Mutating a nanobody against a Comamonadaceae DUF4142 domain-containing protein

Target, the DUF4142 protein (possibly one domain of it): MQKTFIALALFTATGLAFAAVDKADQKFMEKAAGGNMAEVEVGKMVEGKAQDASVKAFGSTLVKDHSAANDELKALASSKGVTLPSSLPRDEQKKVDKLNKSKHFEKDFVKDSVKDHKKDIKEFEKASKDAKDPDVKAWATKTLPTLQAHLQTAEGLEKDVKGK

Starting nanobody: QVQLQESGGGSVQAGGSLTLSCAASGYTGLVIVMGWFRQAPGKENEGVAAINYDGSQITYADSVKGRFTISRDNAKDTVYLRMNSLKPEDTAIYYCASRILSVTTGRKYVYWGQGTQVTVSS

Backbone model:
């Protein structure tokens, strides 16, 4: 049985209300896409290079969660006519390359992960409150608990790695 | 493979209360809006209430304002409709609906539950 929308605006497209995404929301989406791609690349590198089983498992978690988040973000951007980076931005690539050459790979990865997730959490908290596009706001709100769980894991690993 | 499972329907006396629940599962995308629609005997389907993901946007039909409250628990992917001060004219099949942005197509689709009966006797 097909049910149609009758007189409930949130379920129907309100044409002009879904026009262009403002610059701040677009910039948030672009930065988030670059960050997701960087986390996936780092996570894959950690899967291949890490010796510690818990560090390796965290790398796999980053691949899984940031790939899923980026798939959602790509769909959101497509629905809003926003173009996202299709390859890793240069500044993110430099961070990945630096980590790959680290003489203290696991220690530097975990330290970088704590720092980067703290920064991302602040940015996603701001977007979850201040984004003007309601779908962008909703996505930031949805993603935030995942980033918080990652930070908690990275902080735990940082204590372990420091003792080595 | 999106599934919406309603629960909490039943019979009450006029002036009573019920809470409906709707749990969403099986989606590969972003839930944009969830809400409730109802169809009374011999009448057209009408919107009752809707809420977006973070609860910042809520809409009610005029006929239920002040009596019904929509809320959601995102950890459970569940939306609720708390119905107070129920009247015989609230008797209907209540349907959960969800508007979802597909990660596969980048398009928004609406999915429906099977409905739950609410009966309010005078």
């Amino acid at each position: 049985m097909q049910k149609t929308f009758i007189a409930l605006a949130l379920f129907t497209a309100t044409g002009l209300a879904f026009a262009a995404v403002d610059k701040a929301d677009q910039k948030f989406m672009e930065k988030a896409a670059g960050g997701n791609m960087a986390e996936v690349e780092v996570g894959k590198m950690v899967e291949g290079k890490a010796q510690d089983a818990s560090v390796k498992a965290f790398g796999s978690t980053l691949v899984k969660d940031h790939s899923a988040a980026n798939d959602e973000l790509k769909a959101l951007a497509s629905s809003k006519g926003v173009t996202l980076p299709s390859s890793l931005p240069r500044d993110e690539q430099k961070k990945v390359d630096k980590l790959n050459k680290s003489k203290h790979f696991e220690k530097d990865f975990v330290k970088d992960s704590v720092k980067d997730h703290k920064k991302d959490i602040k940015e996603f908290e701001k977007a979850s409150k201040d984004a003007k596009d309601p779908d962008v706001k909703a996505w930031a709100t949805k993603t935030l608990p995942t980033l918080q769980a990652h930070l908690q894991t990275a902080e735990g690993l940082e204590k372990d790695v420091k003792g080595k | 493979q999106v599934q919406l499972q309603e629960s909490g329907g039943g019979s009450v006396q006029a002036g009573g209360s019920l809470t409906l629940s709707c749990a969403a599962s099986g989606y590969t995308g972003l839930v944009i809006v969830m809400g409730w629609f109802r169809q009374a005997p011999g009448k057209e389907n009408e919107g009752v209430a809707a809420i977006n993901y973070d609860g910042s946007q809520i809409t009610y039909a005029d006929s239920v304002k002040g009596r019904f409250t929509i809320s959601r628990d995102n950890a459970k992917d569940t939306v609720y409709l708390r119905m107070n001060s129920l009247k015989p004219e609230d008797t209907a099949i209540y349907y959960c609906a969800s508007r979802i942005l597909s990660v596969t197509t980048g398009r928004k689709y609406v999915y429906w539950g099977q409905g739950t009966q609410v009966t309010v006797s005078s």

The site had two parts. The nanobody's framework and nearby CDR residues held the target's hydrophobic N-terminal stretch, from Phe5 to Phe11. CDR1 and CDR2 met a target helix bearing Ala138, Trp139 and Lys142, while CDR3 lay along another bearing Glu72, Ala75 and Leu76. Numbering is sequential along each chain, not an antibody scheme.

Every structure and outcome here came from prediction, not from the bench. Each variant was compared with its parent, the best design up to that point.

Variant 1. Given glycine 29 to histidine, the binder was predicted to bind worse. Gly29 in CDR1 had only grazed the target's Glu72 and Lys142, and with histidine no reliable pose emerged. The loop may have needed glycine's small size or backbone freedom. The parent stayed.

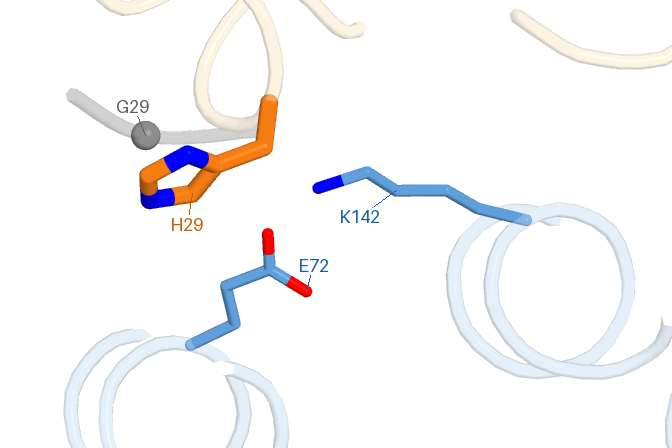
Glycine 29 to histidine, laid onto the parent's pose near target Glu72 and Lys142, with the old side chain gray, the new one orange and target residues blue. Here and below, any dashes link polar atoms that lie close in one sampled model; the discussion ignores those that don't recur across predictions.

Variant 2. Put simply, tyrosine 109 to glutamate made the modelled binder stick much more tightly. Neither side chain held a steady contact with the target from this CDR3 position. Elsewhere, the backbone of binder Gly29 gained a hydrogen bond to target Lys142, so the benefit may have been indirect, though the contacts did not show how it arose. This became the parent.

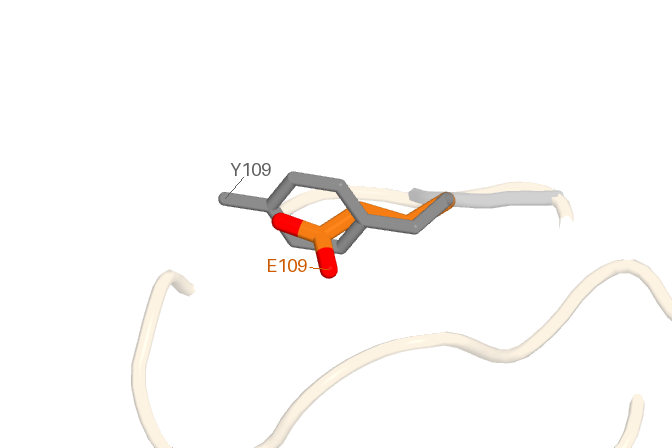
Tyrosine 109 to glutamate, with no target residue close enough to draw.

Variant 3. With tyrosine 53 to arginine, aspartate 54 to glutamate and arginine 99 to isoleucine, affinity was estimated to be far below the parent's. Tyr53 had rested against the target's Ala138, Thr141 and Lys142, Asp54 had brushed Lys137 and Thr141, and Arg99 had lain against Phe11 and Ala13. The variant could not be placed with confidence, and alone it could not apportion the blame. All three were dropped.

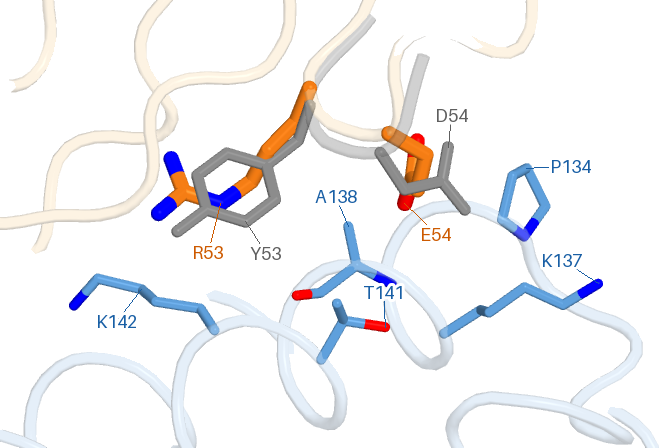
Aspartate 54 to glutamate and tyrosine 53 to arginine, with target Pro134, Lys137, Ala138, Thr141 and Lys142.

Variant 4. Were the binder to take on valine 103 to tyrosine, the predicted result would be a large loss of binding. Val103 in CDR3 had sat against the target's Asp71 and Glu72, whereas tyrosine left the pose uncertain. A large ring probably could not fit where a compact side chain met the helix. Valine was kept.

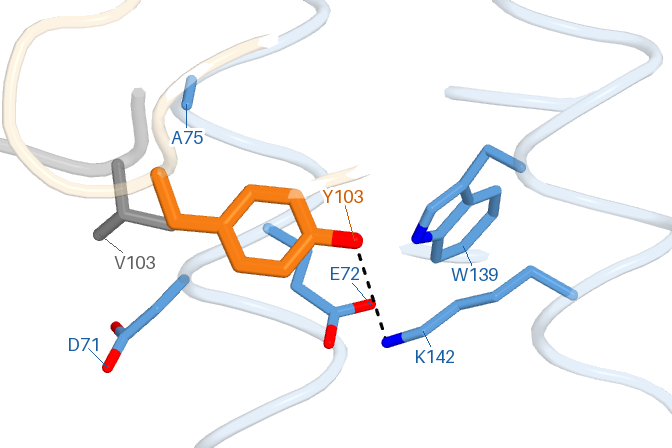
Valine 103 to tyrosine, with target Asp71, Glu72, Ala75, Trp139 and Lys142.

Variant 5. Introducing glutamine 57 to isoleucine left the computed affinity about the same. In CDR2, glutamine had touched target Leu10; isoleucine also reached Pro134, and binder Arg99 gained a hydrogen bond to the backbone of target Thr12. A nonpolar side chain suited those neighbors, but the added contacts brought no clear advantage, and the parent stayed.

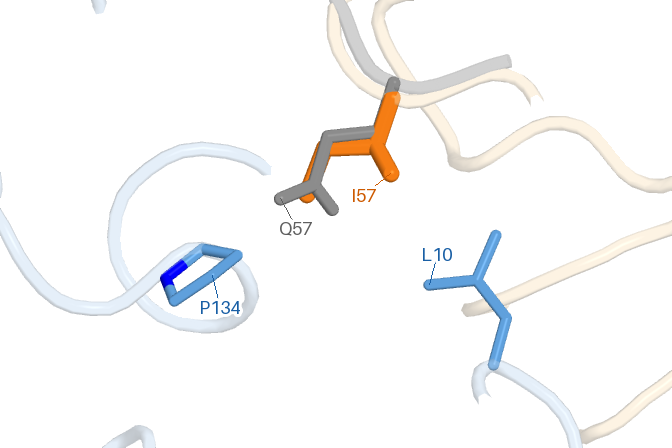
Glutamine 57 to isoleucine, with target Leu10 and Pro134.

Variant 6. The binder was altered by tyrosine 53 to arginine alone, and its predicted grip was greatly loosened. The ring's packing against target Ala138, Thr141 and Lys142 gave way to no dependable pose. Arginine presumably lost a flat packing surface while bringing positive charge near a lysine. This mutation could by itself have accounted for variant 3, and it was discarded.

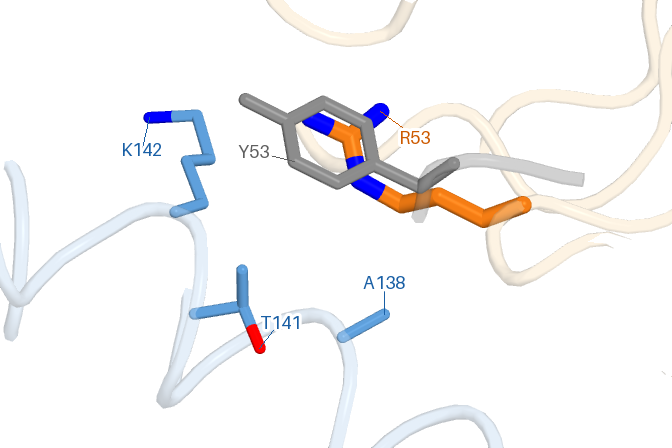
Tyrosine 53 to arginine, with target Ala138, Thr141 and Lys142.

Variant 7. Given asparagine 52 to tyrosine, valine 103 to phenylalanine and valine 110 to tyrosine, the binder was expected to bind far worse. Asn52 had skimmed the target's Leu10, Val103 had met Asp71 and Glu72, and Val110 had pressed on Phe11. With all three enlarged, no convincing complex formed. The ring at 103 was a suspect after variant 4, but was not isolated here. None was kept.

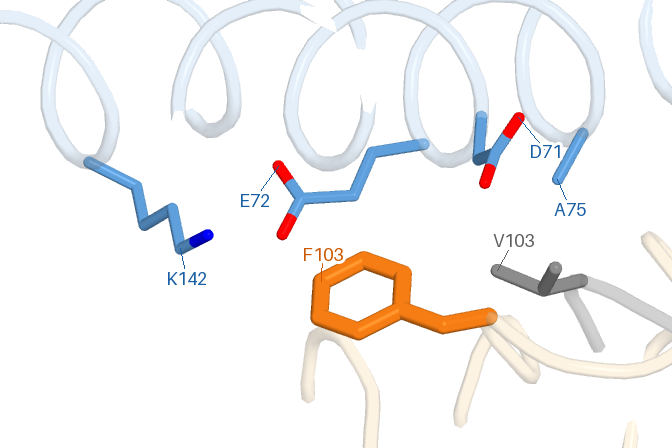
Valine 103 to phenylalanine, with target Asp71, Glu72, Ala75 and Lys142.

Variant 8. In short, threonine 59 to proline made the binder stick much less tightly in the prediction. Thr59 had made only glancing contact with target Leu8 and Leu10, yet proline left the pose unresolved. Lacking a backbone NH and restricting the chain's geometry, it may have distorted the strand leaving CDR2. Threonine stayed.

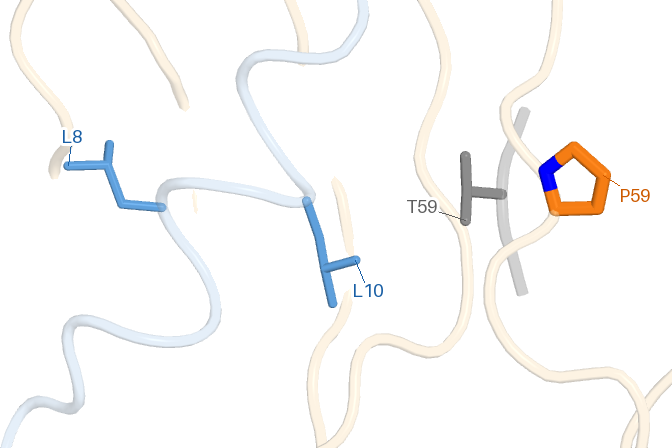
Threonine 59 to proline, with target Leu8 and Leu10.

Variant 9. With isoleucine 32 to leucine and methionine 34 to arginine, affinity was estimated to be higher than the parent's. In CDR1, Leu32 packed against target Asp135, which isoleucine had only brushed, perhaps because leucine branches farther from the backbone. Arg34, like methionine, scarcely reached target Phe11. The visible gain was at 32, but credit belonged to the pair, and both were carried forward.

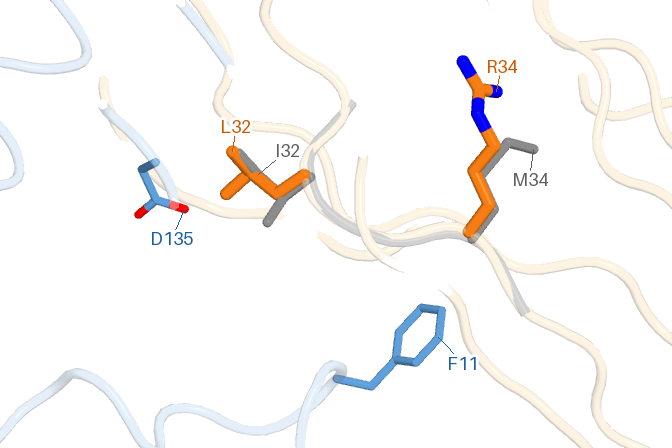
Isoleucine 32 to leucine and methionine 34 to arginine, with target Phe11 and Asp135.

Variant 10. Taking on glycine 106 to glutamine gave a predicted improvement in binding. Glycine in CDR3 had merely skirted the target's Ala75 and Ser79. Glutamine lay against Ala75 and Ser78 and hydrogen-bonded to Ser78, apparently supplying both the reach and the polar tip this helix surface could use. It joined the parent.

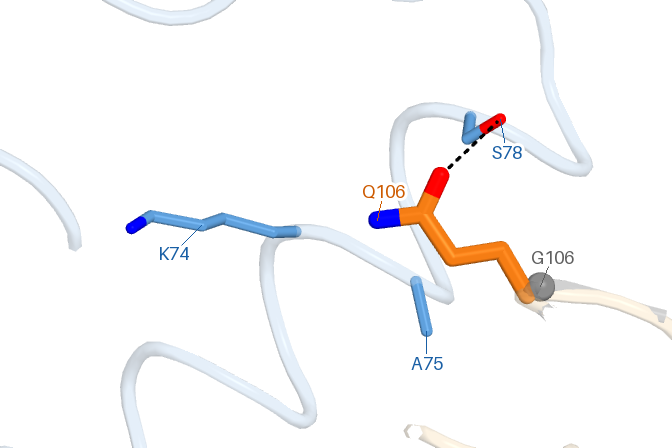
Glycine 106 to glutamine, with target Lys74, Ala75 and Ser78.

Variant 11. Introducing leucine 30 to isoleucine, valine 31 to isoleucine and asparagine 52 to glycine increased the computed affinity. Leu30 had contacted target Trp139 and Lys142; Ile30 kept Trp139 and traded Lys142 for Glu72 and Ala138, spanning both helices. Ile31 newly grazed Ala138, while position 52 had no steady contact before or after. Binder Asp54 now packed against target Lys137, although Arg99 lost a hydrogen bond the parent had made to the target's Thr12 backbone. A better CDR1 fit was plausible but not isolated. All three were carried forward.

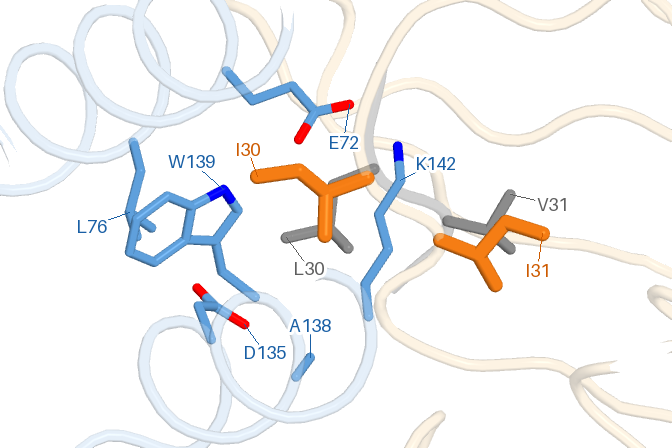
Leucine 30 to isoleucine and valine 31 to isoleucine, with target Glu72, Leu76, Asp135, Ala138, Trp139 and Lys142.

Variant 12. The binder was altered by leucine 101 to isoleucine and serine 102 to threonine, which loosened its modelled grip. Position 101 still lay on target Ala75 and Leu76, and 102 still just reached Ala75, but binder Asp54 lost its packing on target Lys137. Two adjacent beta-branched residues may have shifted CDR3 and the overall seating. The parent stayed.

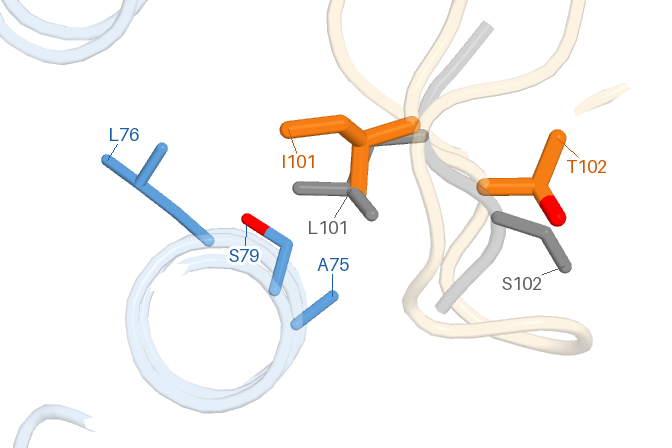
Leucine 101 to isoleucine and serine 102 to threonine, with target Ala75, Leu76 and Ser79.

Variant 13. Given arginine 34 back to methionine and valine 103 to isoleucine, the binder was predicted to bind worse. Position 34 remained marginally in touch with target Phe11, and Ile103 met Asp71 and Glu72 as valine had. These contacts did not explain the loss, which could have come from either mutation. Neither was kept.

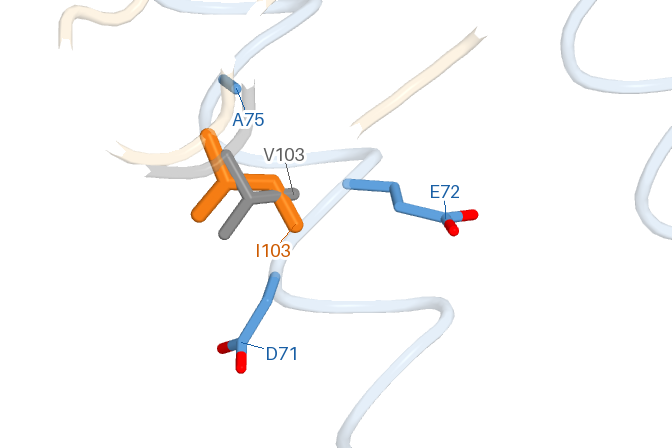
Valine 103 to isoleucine, with target Asp71, Glu72 and Ala75.

Variant 14. Put simply, glycine 29 to leucine with isoleucine 30 to glycine made the modelled binder stick far less tightly. The parent had Gly29's backbone bonded to target Lys142 and Ile30 against Glu72, Ala138 and Trp139; the variant found no trustworthy pose. Adding bulk at 29, as in variant 1, or stripping the hydrophobic side chain from 30 might have been responsible. Both were dropped.

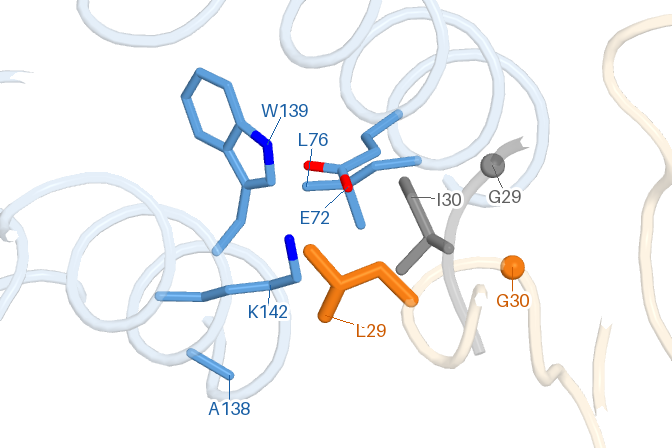
Isoleucine 30 to glycine and glycine 29 to leucine, with target Glu72, Leu76, Ala138, Trp139 and Lys142.

Variant 15. With isoleucine 30 to phenylalanine, isoleucine 31 to threonine and leucine 32 to asparagine, affinity was estimated to be far lower than the parent's. Phe30 kept target Glu72 and Trp139 and exchanged Ala138 for Leu76 and Lys142. Thr31 moved from grazing Ala138 to packing on Asp135, which Asn32 no longer held. The binder also lost Gly29's hydrogen bond to Lys142, Phe37's contact with Leu8 and Asp54's packing on Lys137. The remodelled CDR1 seemed to have unsettled the wider interface, and the parent stayed.

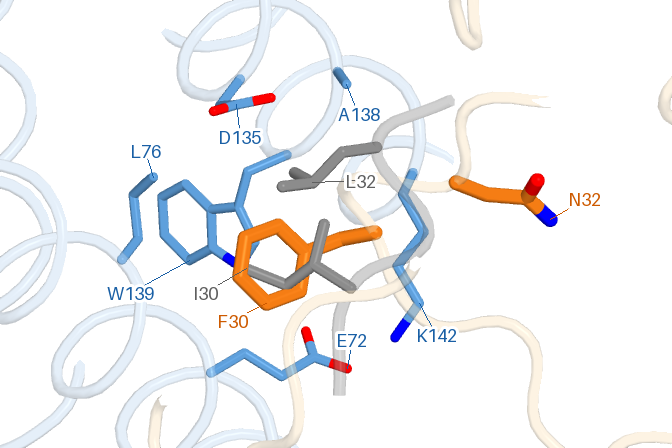
Isoleucine 30 to phenylalanine and leucine 32 to asparagine, with target Glu72, Leu76, Asp135, Ala138, Trp139 and Lys142.

The best design was variant 11, carrying Ile30, Ile31, Leu32, Arg34, Gly52, Gln106 and Glu109. Its interface was confidently modelled, and it was predicted to bind far better than the starting nanobody.

Final sequence: QVQLQESGGGSVQAGGSLTLSCAASGYTGIILVRGWFRQAPGKENEGVAAIGYDGSQITYADSVKGRFTISRDNAKDTVYLRMNSLKPEDTAIYYCASRILSVTTQRKEVYWGQGTQVTVSS

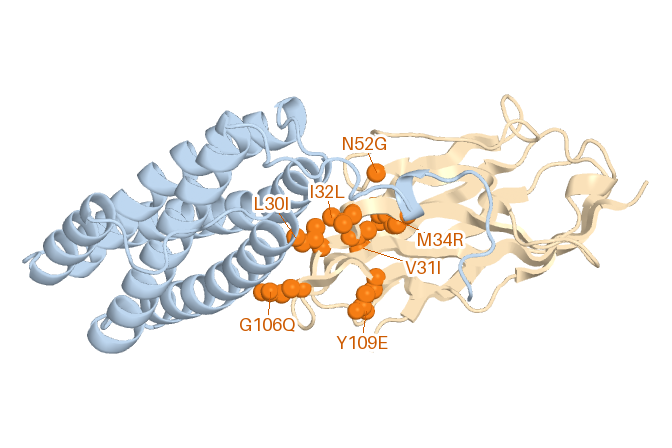
The final complex, with the target pale blue, the binder pale orange and side chains differing from the start as orange spheres.

Overall, the predictions favored a largely nonpolar cradle for the target's N-terminal stretch. Binder Val33, Phe37, Ala50, Ala97, Arg99 and Val110 surrounded Phe11, Trp112 covered Phe5, and Gly47 paired its backbone with Ile6, though none was tested singly.

Against the target's Trp139 helix, they favored glycine at binder position 29, aliphatic side chains at 30 to 32 and the tyrosine ring at 53, with binder Asp54 and Lys108 forming salt bridges to target Lys137 and Asp135. Against the Ala75 helix, they favored leucine at 101, compact valine at 103 and a hydrogen-bonding glutamine at 106. Glutamate was preferred to tyrosine at 109 despite making no steady contact.

The predictions argued against bulk at 29, aromatic rings at 103, arginine at 53 and proline at 59.